Designing a minibinder against an IscR-family regulator

How can a small helical protein hold a surface that mixes greasy side chains, long positive charges and loop backbone? It has to cover the nonpolar parts without leaving the polar ones short of partners. That is the problem posed by this site on a bacterial DNA-binding transcriptional regulator of the IscR family.

Target sequence: MSANSRLTVAVHILSWMALVARKRADPVTSERIALSVNTNPVVIRRTLGLLHKAGLVRSHRGVNAGWTLAKSAAAITLRDVSAALEQEGPFGLHASPPNPGCPVGRGIQPALSRVYGSLDHLIQQHLARTTIEQVLADTLSMTPGSNGI

Starting binder, 67 residues: SREEMQSDFEDFIVAFFDNGGKPTPKVKKIFKKIVEKYPDSKEITEALKQFLKDNGKDYEKLLKEVQ

Predicted complex (target, then binder):
């Protein structure tokens, strides 16, 4: 099982933009976003492109080039972010069709697709419960060690 | 108030990164303001210490630079 950090990176980008938006109205550059996220600027720009296509961020050109949120952080759920990234579910089917001459081979992919589709629905329902505003609030706690075990 | 202290801490965080993650004169001014405004708050002091440490900076060094 491999970890996919695309959702985490996108949520981080939006959370940072939400914090900046509390303090100033000017667009934030991808360079400044990359400083907080500490990742390749190419990844930041690609992710912002997906978020823009989904209507979650707005691109600004010219003298005040950069990015702003297109919606309030309280109106953006983690489901919205997941959908913007067009993420696949955690489980894949066979790359090639199974043997059609076997009843198990004929039936395995349709059977598992129903199970995986149900799981994906539950995951998306759960993600819809959390907003970018809530994530940001959780990250800004000044209580040192409160999250330590 | 705790809410005011949280907002002042957020001001520092945003200014720090807006200035390239460096203790520029503008960042130092905000830092000094917070230290003077909350001289007895362990909470914001520890938060500032942890934030600076996480970003490769030293609270005591910065404190000396703004006094």
């Amino acid at each position: 099982m491999s970890a996919n950090s695309r959702l985490t990176v996108a949520v981080h980008i939006l959370s940072w933009m939400a914090l900046v938006a509390r303090k100033r109205a000017d667009p934030v550059t991808s360079e400044r976003i990359a400083l907080s996220v500490n990742t390749n600027p190419v990844v930041i720009r690609r992710t912002l492109g997906l978020l823009h296509k989904a209507g979650l961020v707005r691109s600004h050109r010219g003298v005040n080039a950069g990015w702003t949120l297109a919606k309030s952080a309280a109106a953006i759920t983690l489901r919205d972010v997941s959908a913007a990234l067009e993420q696949e579910g955690p489980f894949g089917l066979h790359a090639s069709p199974p043997n059609p001459g076997c009843p198990v081979g004929r039936g395995i992919q349709p059977a598992l697709s129903r199970v995986y589709g149900s799981l994906d629905h539950l995951i998306q329902q759960h993600l819809a419960r959390t907003t970018i505003e809530q994530v940001l609030a959780d990250t800004l706690s000044m209580t040192p060690g409160s999250n330590g075990i | 108030s705790r809410e005011e202290m949280q907002s002042d801490f957020e001001d520092f965080i945003v200014a720090f990164f807006d200035n390239g993650g460096k203790p520029t004169p503008k960042v130092k001014k905000i830092f000094k303001k917070i230290v003077e405004k909350y001289p007895d708050s362990k909470e914001i002091t520890e938060a500032l210490k942890q934030f600076l440490k996480d970003n490769g900076k030293d609270y005591e060094k910065l404190l000396k630079e703004v006094q």

All structures and binding effects here are computed, and none is measured. Each step makes one or more swaps in the incumbent, the best binder so far, and is compared with it.

Step 1. What does Ser7→Tyr do, given that the serine in the binder's first helix hydrogen-bonds to target Lys23? Prediction: The variant ranks lower and has no reliable binding pose. A bulky ring may not fit where a short hydroxyl meets the lysine.

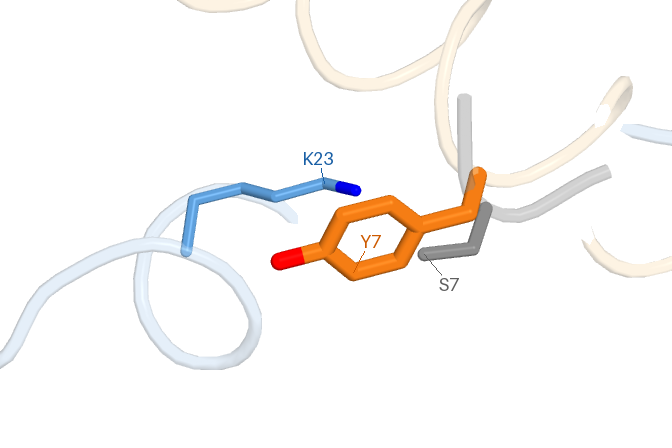
Ser7→Tyr beside target Lys23, with the old side chain gray, the new one orange and the target blue. Here and below, any dashes link polar atoms that lie close in one sampled model; the text goes by what most predictions agree on, which may be fewer bonds.

Step 2. How does Met5→Leu fare, where the first-helix methionine rests against target Met142? Prediction: Predicted affinity increases, and Leu5 joins the incumbent. It lies against target Pro144, while binder Arg2 and Gln6 reach target Gly145. Gln6 gives up its hydrogen bond to the backbone of target Leu140. The branched leucine seems to suit a different arrangement of this target loop, centered on the proline.

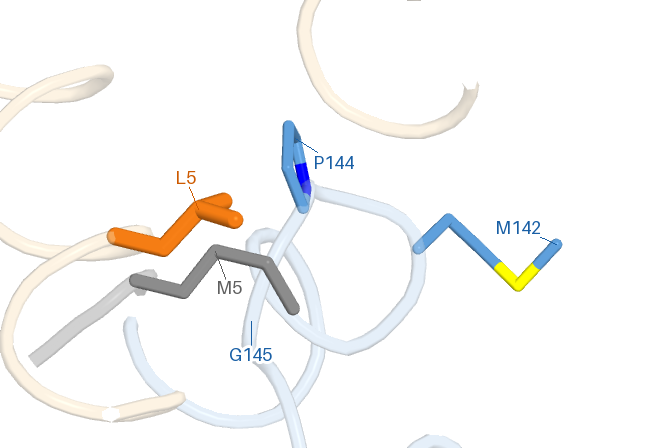
Met5→Leu with target Met142, Pro144 and Gly145.

Step 3. What about Phe9→Tyr + Asp18→Glu? Phe9 lies along target Thr143 and Pro144, while Asp18 forms a salt bridge with target Arg24 and a backbone hydrogen bond with Arg32. Prediction: The calculation favors the pair, and both are kept. Tyr9 touches the same loop residues. Glu18 retains both links, adds a hydrogen bond to target Trp16, and leans on Val20 and Arg32. Its extra carbon plausibly supplies useful reach, though either swap could contribute.

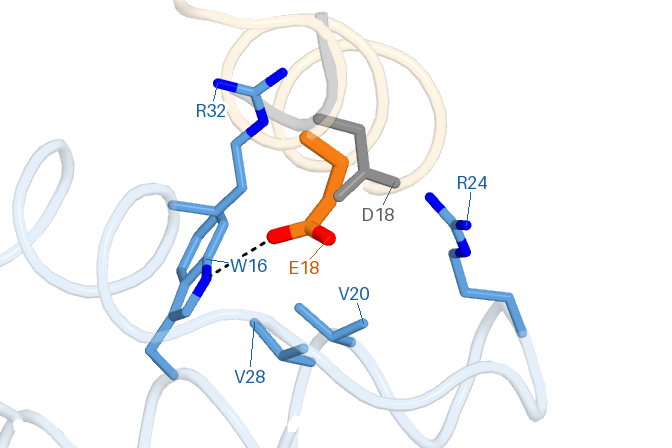
Asp18→Glu among target Trp16, Val20, Arg24 and Arg32.

Step 4. What follows from Glu10→Arg + Gly21→Lys? Glu10 touches target Leu19 and pairs with Lys23, and Gly21, in a binder loop, grazes target Leu35. Prediction: The variant ranks far lower, with no dependable pose. Replacing the lysine's acidic partner with a positive charge probably causes repulsion, but losing the glycine may also matter.

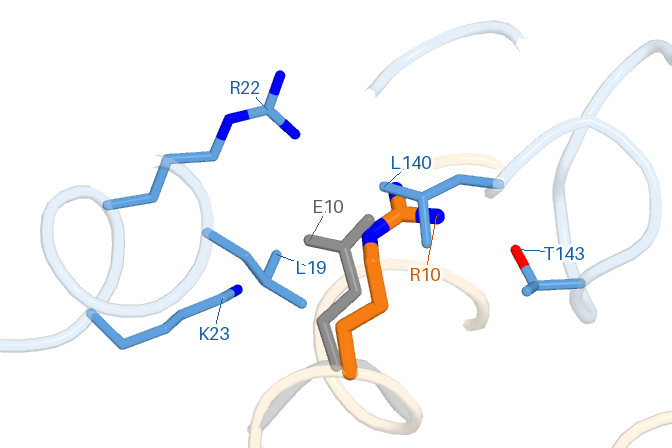
Glu10→Arg overlaid on the earlier pose, near target Leu19, Arg22 and Lys23.

Step 5. Both Glu10 and Asp11 form salt bridges with target Lys23, so what happens with Glu10→Asp + Asp11→Glu? Prediction: The calculation strongly disfavors the exchange and cannot place the binder with confidence. Charge is unchanged, which suggests that side-chain length matters at one or both positions.

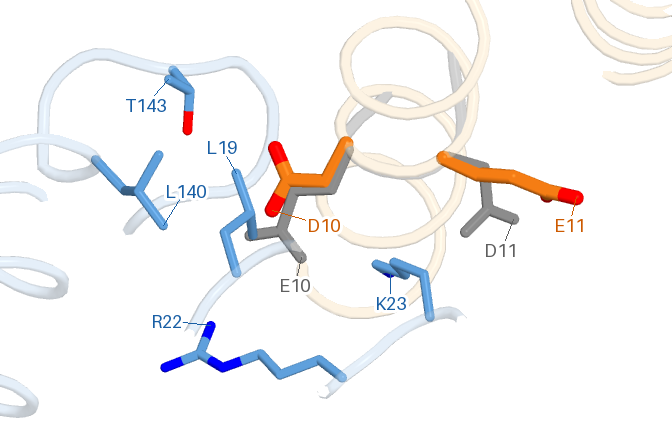
Glu10→Asp + Asp11→Glu overlaid on the earlier pose, around target Lys23.

Step 6. How does Tyr9→Arg + Glu18→Leu compare? Tyr9 covers target Thr143 and Pro144, and Glu18 links to target Trp16, Arg24 and Arg32. Prediction: Predicted affinity decreases sharply. The binder moves, and Arg9 finds no lasting partner. Leu18 touches target Arg24 and Val28 and keeps the backbone bond, but cannot make a salt bridge or side-chain hydrogen bond. Losses at both ends of the helix may add up.

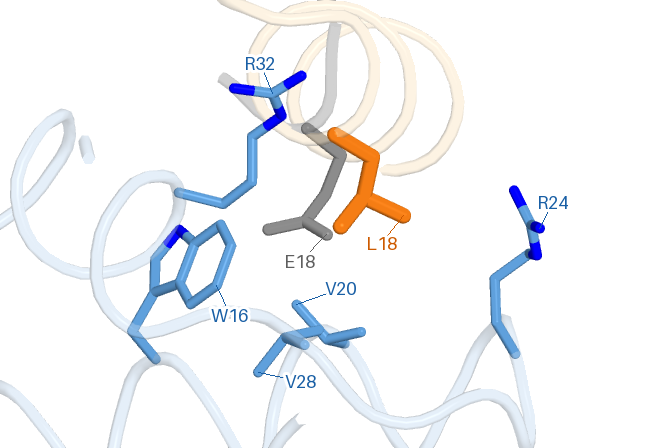
Glu18→Leu with target Trp16, Arg24, Val28 and Arg32.

Step 7. What comes of Tyr9→Leu + Gly20→Asp, which replaces the ring beside target Pro144 and a loop glycine skimming target Arg32 and Leu35? Prediction: It ranks much lower, and no trustworthy pose emerges. Leucine lacks a flat face for the proline, and the binder loop may need glycine's backbone freedom.

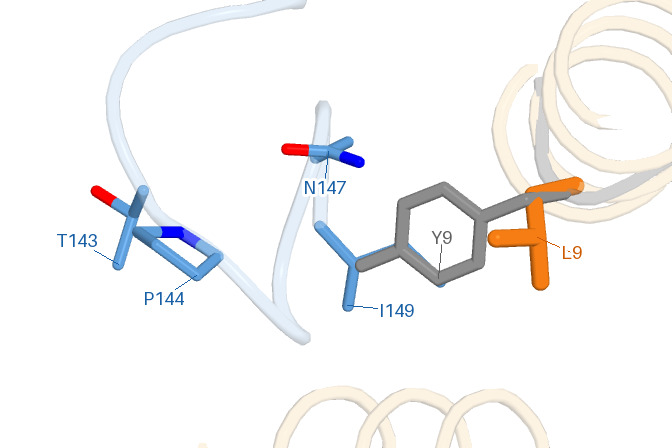
Tyr9→Leu near target Thr143 and Pro144.

Step 8. What is the effect of Arg2→Gln + Val14→Arg? Arg2 touches target Gly145 and hydrogen-bonds to the Ser146 backbone, while Val14 nestles against target Leu19, Val20 and Lys23. Prediction: The pair is heavily disfavored, and the binder's placement becomes uncertain. A long cation in valine's largely greasy niche, next to a lysine, is the likelier culprit.

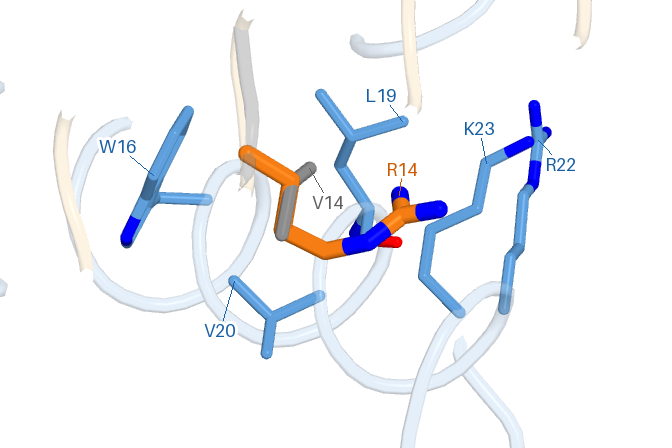
Val14→Arg overlaid on the earlier pose, by target Leu19, Val20 and Lys23.

Step 9. Where does Gly20→Asn + Ala47→Phe lead? Gly20 lightly brushes target Arg32 and Leu35, and Ala47, in the third helix, meets target Pro144. Prediction: Predicted affinity decreases steeply. Phe47 contacts target Met142 instead, and Asn20 only grazes Leu35. Binder Gln6 leaves target Gly145 and Ser146, and binder Phe17 leaves Leu35. The new ring may be too large for the existing fit against the target loop.

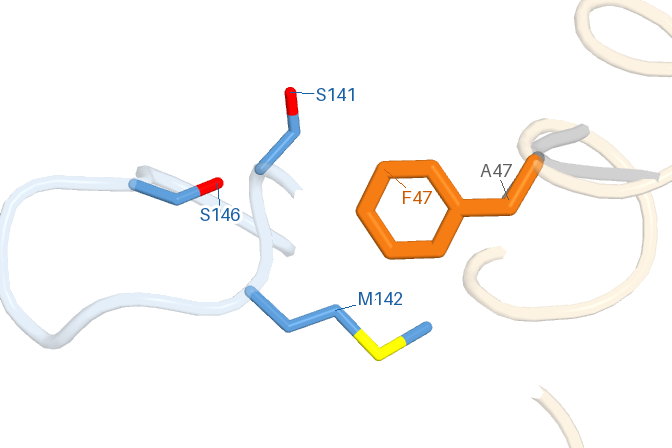
Ala47→Phe near target Met142 and Ser146, with the old binder overlaid on the new pose.

Step 10. Ile13 makes only slight contact with target Trp16 and Leu19, so what does Ile13→Val change? Prediction: The variant ranks far lower. Val13 does touch Trp16, but binder Arg2, Leu5 and Gln6 lose their contacts at target Pro144 and Gly145, and several binder residues meet Met142 instead. Isoleucine's extra carbon may support the wider fit, though the local contacts do not explain so large an effect.

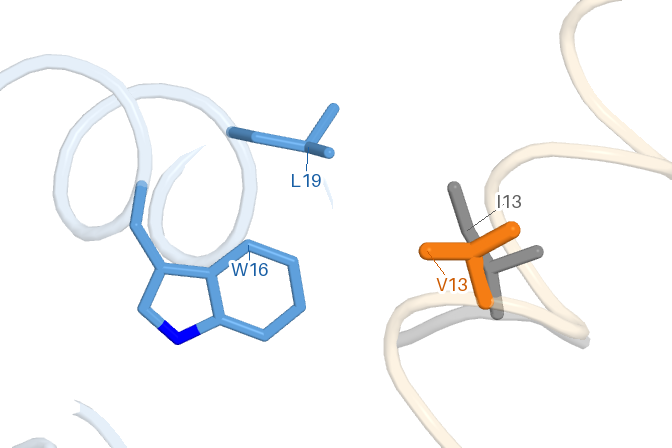
Ile13→Val beside target Trp16 and Leu19.

Step 11. And Ile13→Ala + Gly20→Phe, at positions that just reach target Trp16 and Leu19, and Arg32 and Leu35, respectively? Prediction: The calculation disfavors this by a wide margin and yields no convincing pose. Shrinking position 13 further agrees with step 10, and a ring could also strain the binder loop.

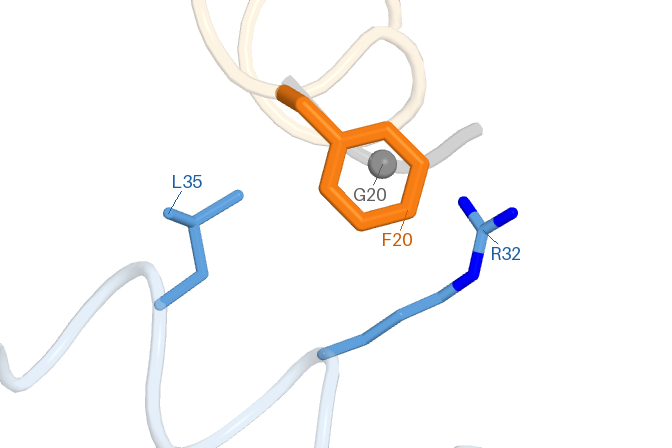
Gly20→Phe near target Arg32 and Leu35.

Step 12. Both Tyr9 and Ala47 touch target Pro144, so how does Tyr9→Phe + Ala47→Ile perform? Prediction: A large decrease in predicted affinity follows. Ile47 still meets the proline, but Phe9 keeps only target Thr143, and binder Glu43 loses its hydrogen bond to the backbone of target Gly145. As in step 9, bulk at position 47 may displace the loop, although the missing hydroxyl could share the blame.

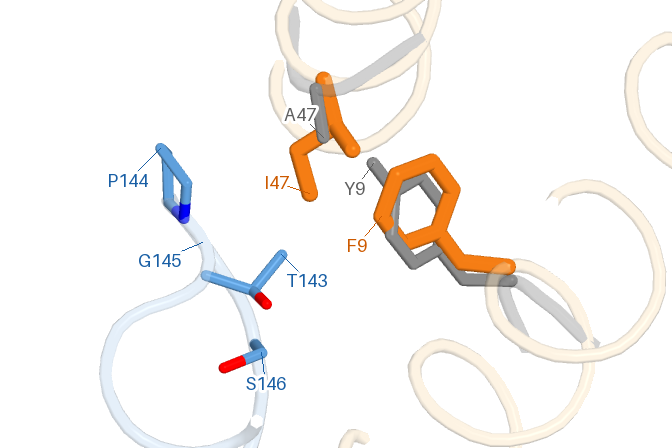
Tyr9→Phe + Ala47→Ile along target Thr143 to Ser146.

Step 13. What does Arg2→Ala + Glu18→Gln bring? Arg2 contacts target Gly145 and Ser146, and Glu18 pairs with target Arg24. Prediction: The design ranks lower. The binder repositions, with Ala2 making no stable contact. Gln18 hydrogen-bonds to the backbone of target Asp26 and keeps the Arg32 backbone link, but the salt bridge is gone. A neutral amide probably serves this positive patch less well, and the loss of Arg2 may count too.

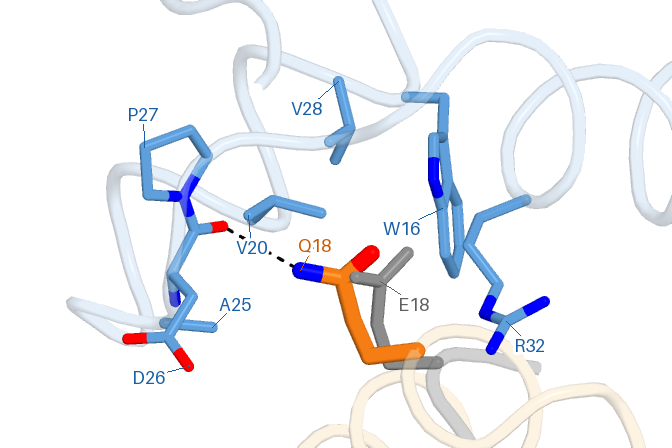
Glu18→Gln with target Val20, Asp26 and Arg32.

Step 14. How is Tyr9→Leu + Glu43→Asp judged? Both old residues touch target Pro144, and Glu43, in the third helix, hydrogen-bonds to the Gly145 backbone. Prediction: It is strongly disfavored. Leu9 scarcely reaches the proline, Asp43 has no consistent partner, and binder Leu5 also loses the proline. Both replacements appear too short to hold the loop.

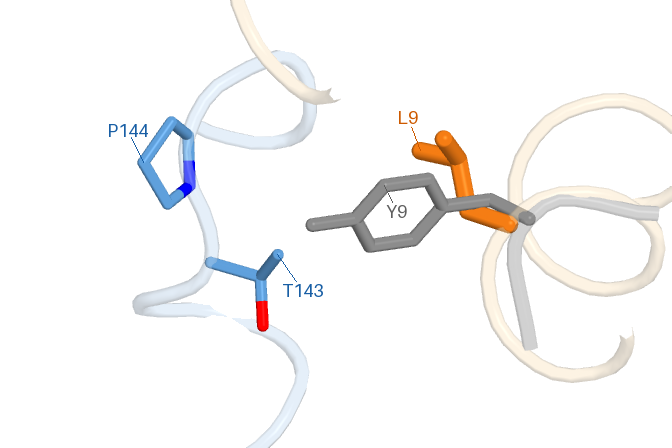
Tyr9→Leu beside target Thr143 and Pro144.

Step 15. What results from Asp11→Glu + Val14→Ile, where Asp11 pairs with target Lys23 and Val14 sits against target Leu19, Val20 and Lys23? Prediction: The variant falls far down the ranking. Ile14 keeps the same neighbors, but Glu11 hardly touches the lysine, and the binder slides out of several contacts with target Pro144 and Gly145. One added carbon at each position may be too much for this close fit.

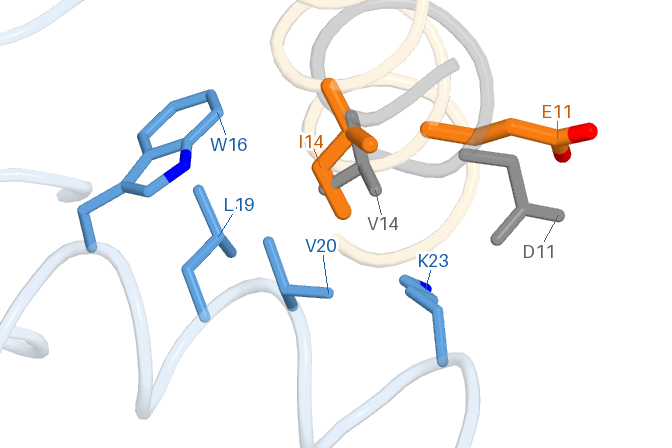
Asp11→Glu + Val14→Ile around target Leu19, Val20 and Lys23.

Step 16. What does a hydroxyl do in Phe17→Tyr, on the first-helix ring that contacts target Trp16 and Leu35? Prediction: Predicted affinity decreases greatly, and no credible pose remains. The hydroxyl probably crowds this nonpolar spot or is buried without a partner.

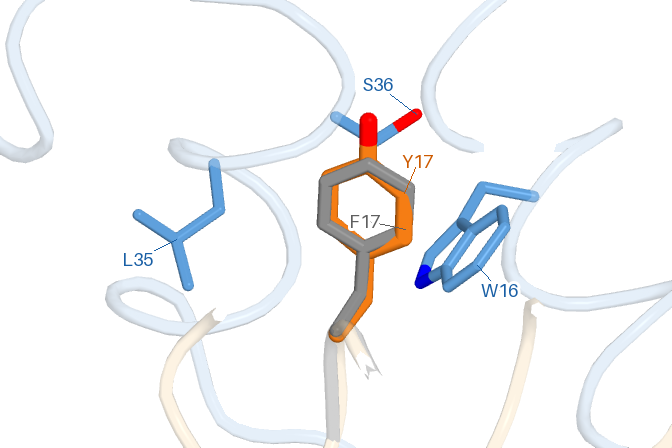
Phe17→Tyr overlaid on the earlier pose, with target Trp16, Leu35 and Ser36.

Step 17. Neither Glu3, in the first helix, nor Lys26, in the second, holds a regular target contact, so what does Glu3→Lys + Lys26→Glu do? Prediction: The calculation favors it, and both swaps enter the incumbent. Lys3 stays unengaged, while Glu26 forms a salt bridge with target Arg24 and binder Glu18 gives up its own. Turning a positive charge near that arginine into a negative one is a plausible explanation, though the swaps are tested together.

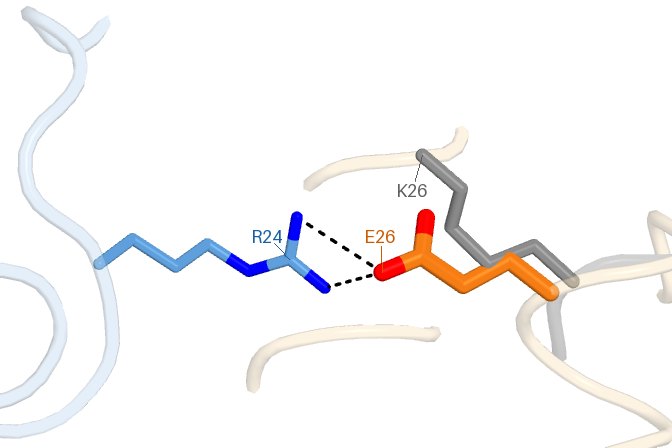
Lys26→Glu beside target Arg24.

Step 18. What about Tyr9→Phe + Glu26→Lys, with Tyr9 on target Thr143 and Pro144 and Glu26 paired with target Arg24? Prediction: This ranks lower. Phe9 keeps both contacts, Lys26 disengages, and binder Glu18 resumes its salt bridge with Arg24. That supports a role for the acid at position 26, without separating it from the tyrosine hydroxyl.

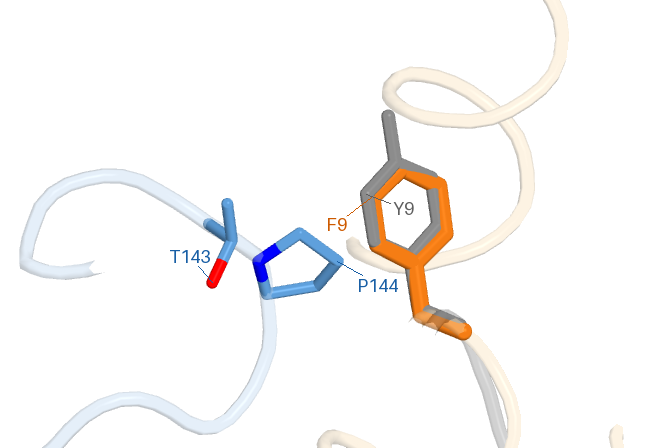
Tyr9→Phe against target Thr143 and Pro144.

Step 19. How does Phe17→Trp + Asn19→His turn out? Phe17 contacts target Trp16 and Leu35, and Asn19 lightly touches target Arg24 and Arg32. Prediction: The pair is markedly disfavored. Trp17 keeps Trp16 but loses Leu35, and His19 merely brushes Arg32. The binder settles differently, trading contacts at target Pro144 and Gly145 for Met142. Together with step 16, this suggests little room for a ring larger than phenylalanine's.

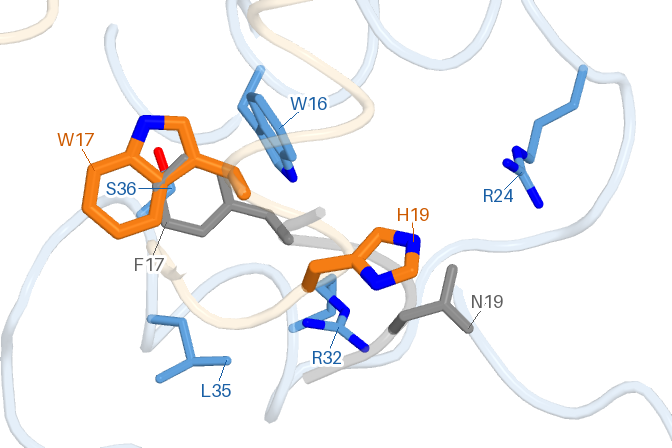
Phe17→Trp + Asn19→His near target Trp16, Arg32 and Leu35.

The best design is the incumbent from step 17, carrying Glu3→Lys + Met5→Leu + Phe9→Tyr + Asp18→Glu + Lys26→Glu. It ranks far higher than the start, and its interface is predicted with confidence.

Final binder: SRKELQSDYEDFIVAFFENGGKPTPEVKKIFKKIVEKYPDSKEITEALKQFLKDNGKDYEKLLKEVQ

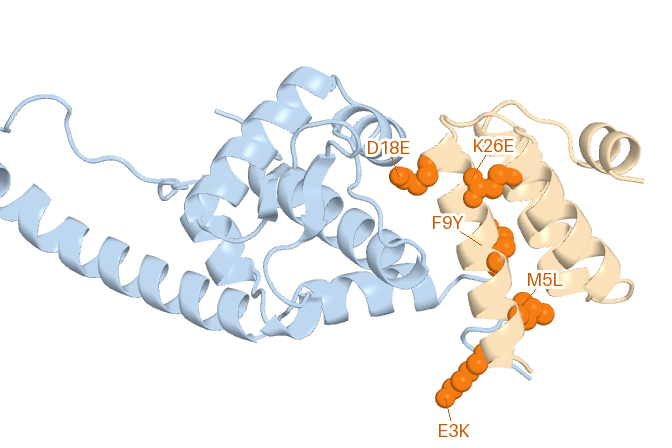
The final complex, with the target pale blue, the binder pale orange and the changed side chains as orange spheres.

So what does this target want? The predictions favor a first helix that carries most of the interface, with closely sized nonpolar side chains: binder Val14 against target Leu19 and Val20, Phe17 against Trp16 and Leu35, and Ile13 alongside. They favor acidic partners for the target's positive charges, with binder Glu10 and Asp11, helped by Ser7, at Lys23, and Glu18 and Glu26 around Arg24. The target loop from Thr143 to Ser146 is best met by binder Leu5, an aromatic Tyr9, a long Glu43 and a small Ala47, with Arg2 and Gln6 at the edge.

The predictions argue against enlarging binder Ser7 or Phe17 and against shortening Ile13. With less certainty, since these swaps come in pairs, they also disfavor positive charges facing target Lys23, altered acid lengths at binder positions 10 and 11, bulk at 47, and replacing the loop glycines at 20 and 21.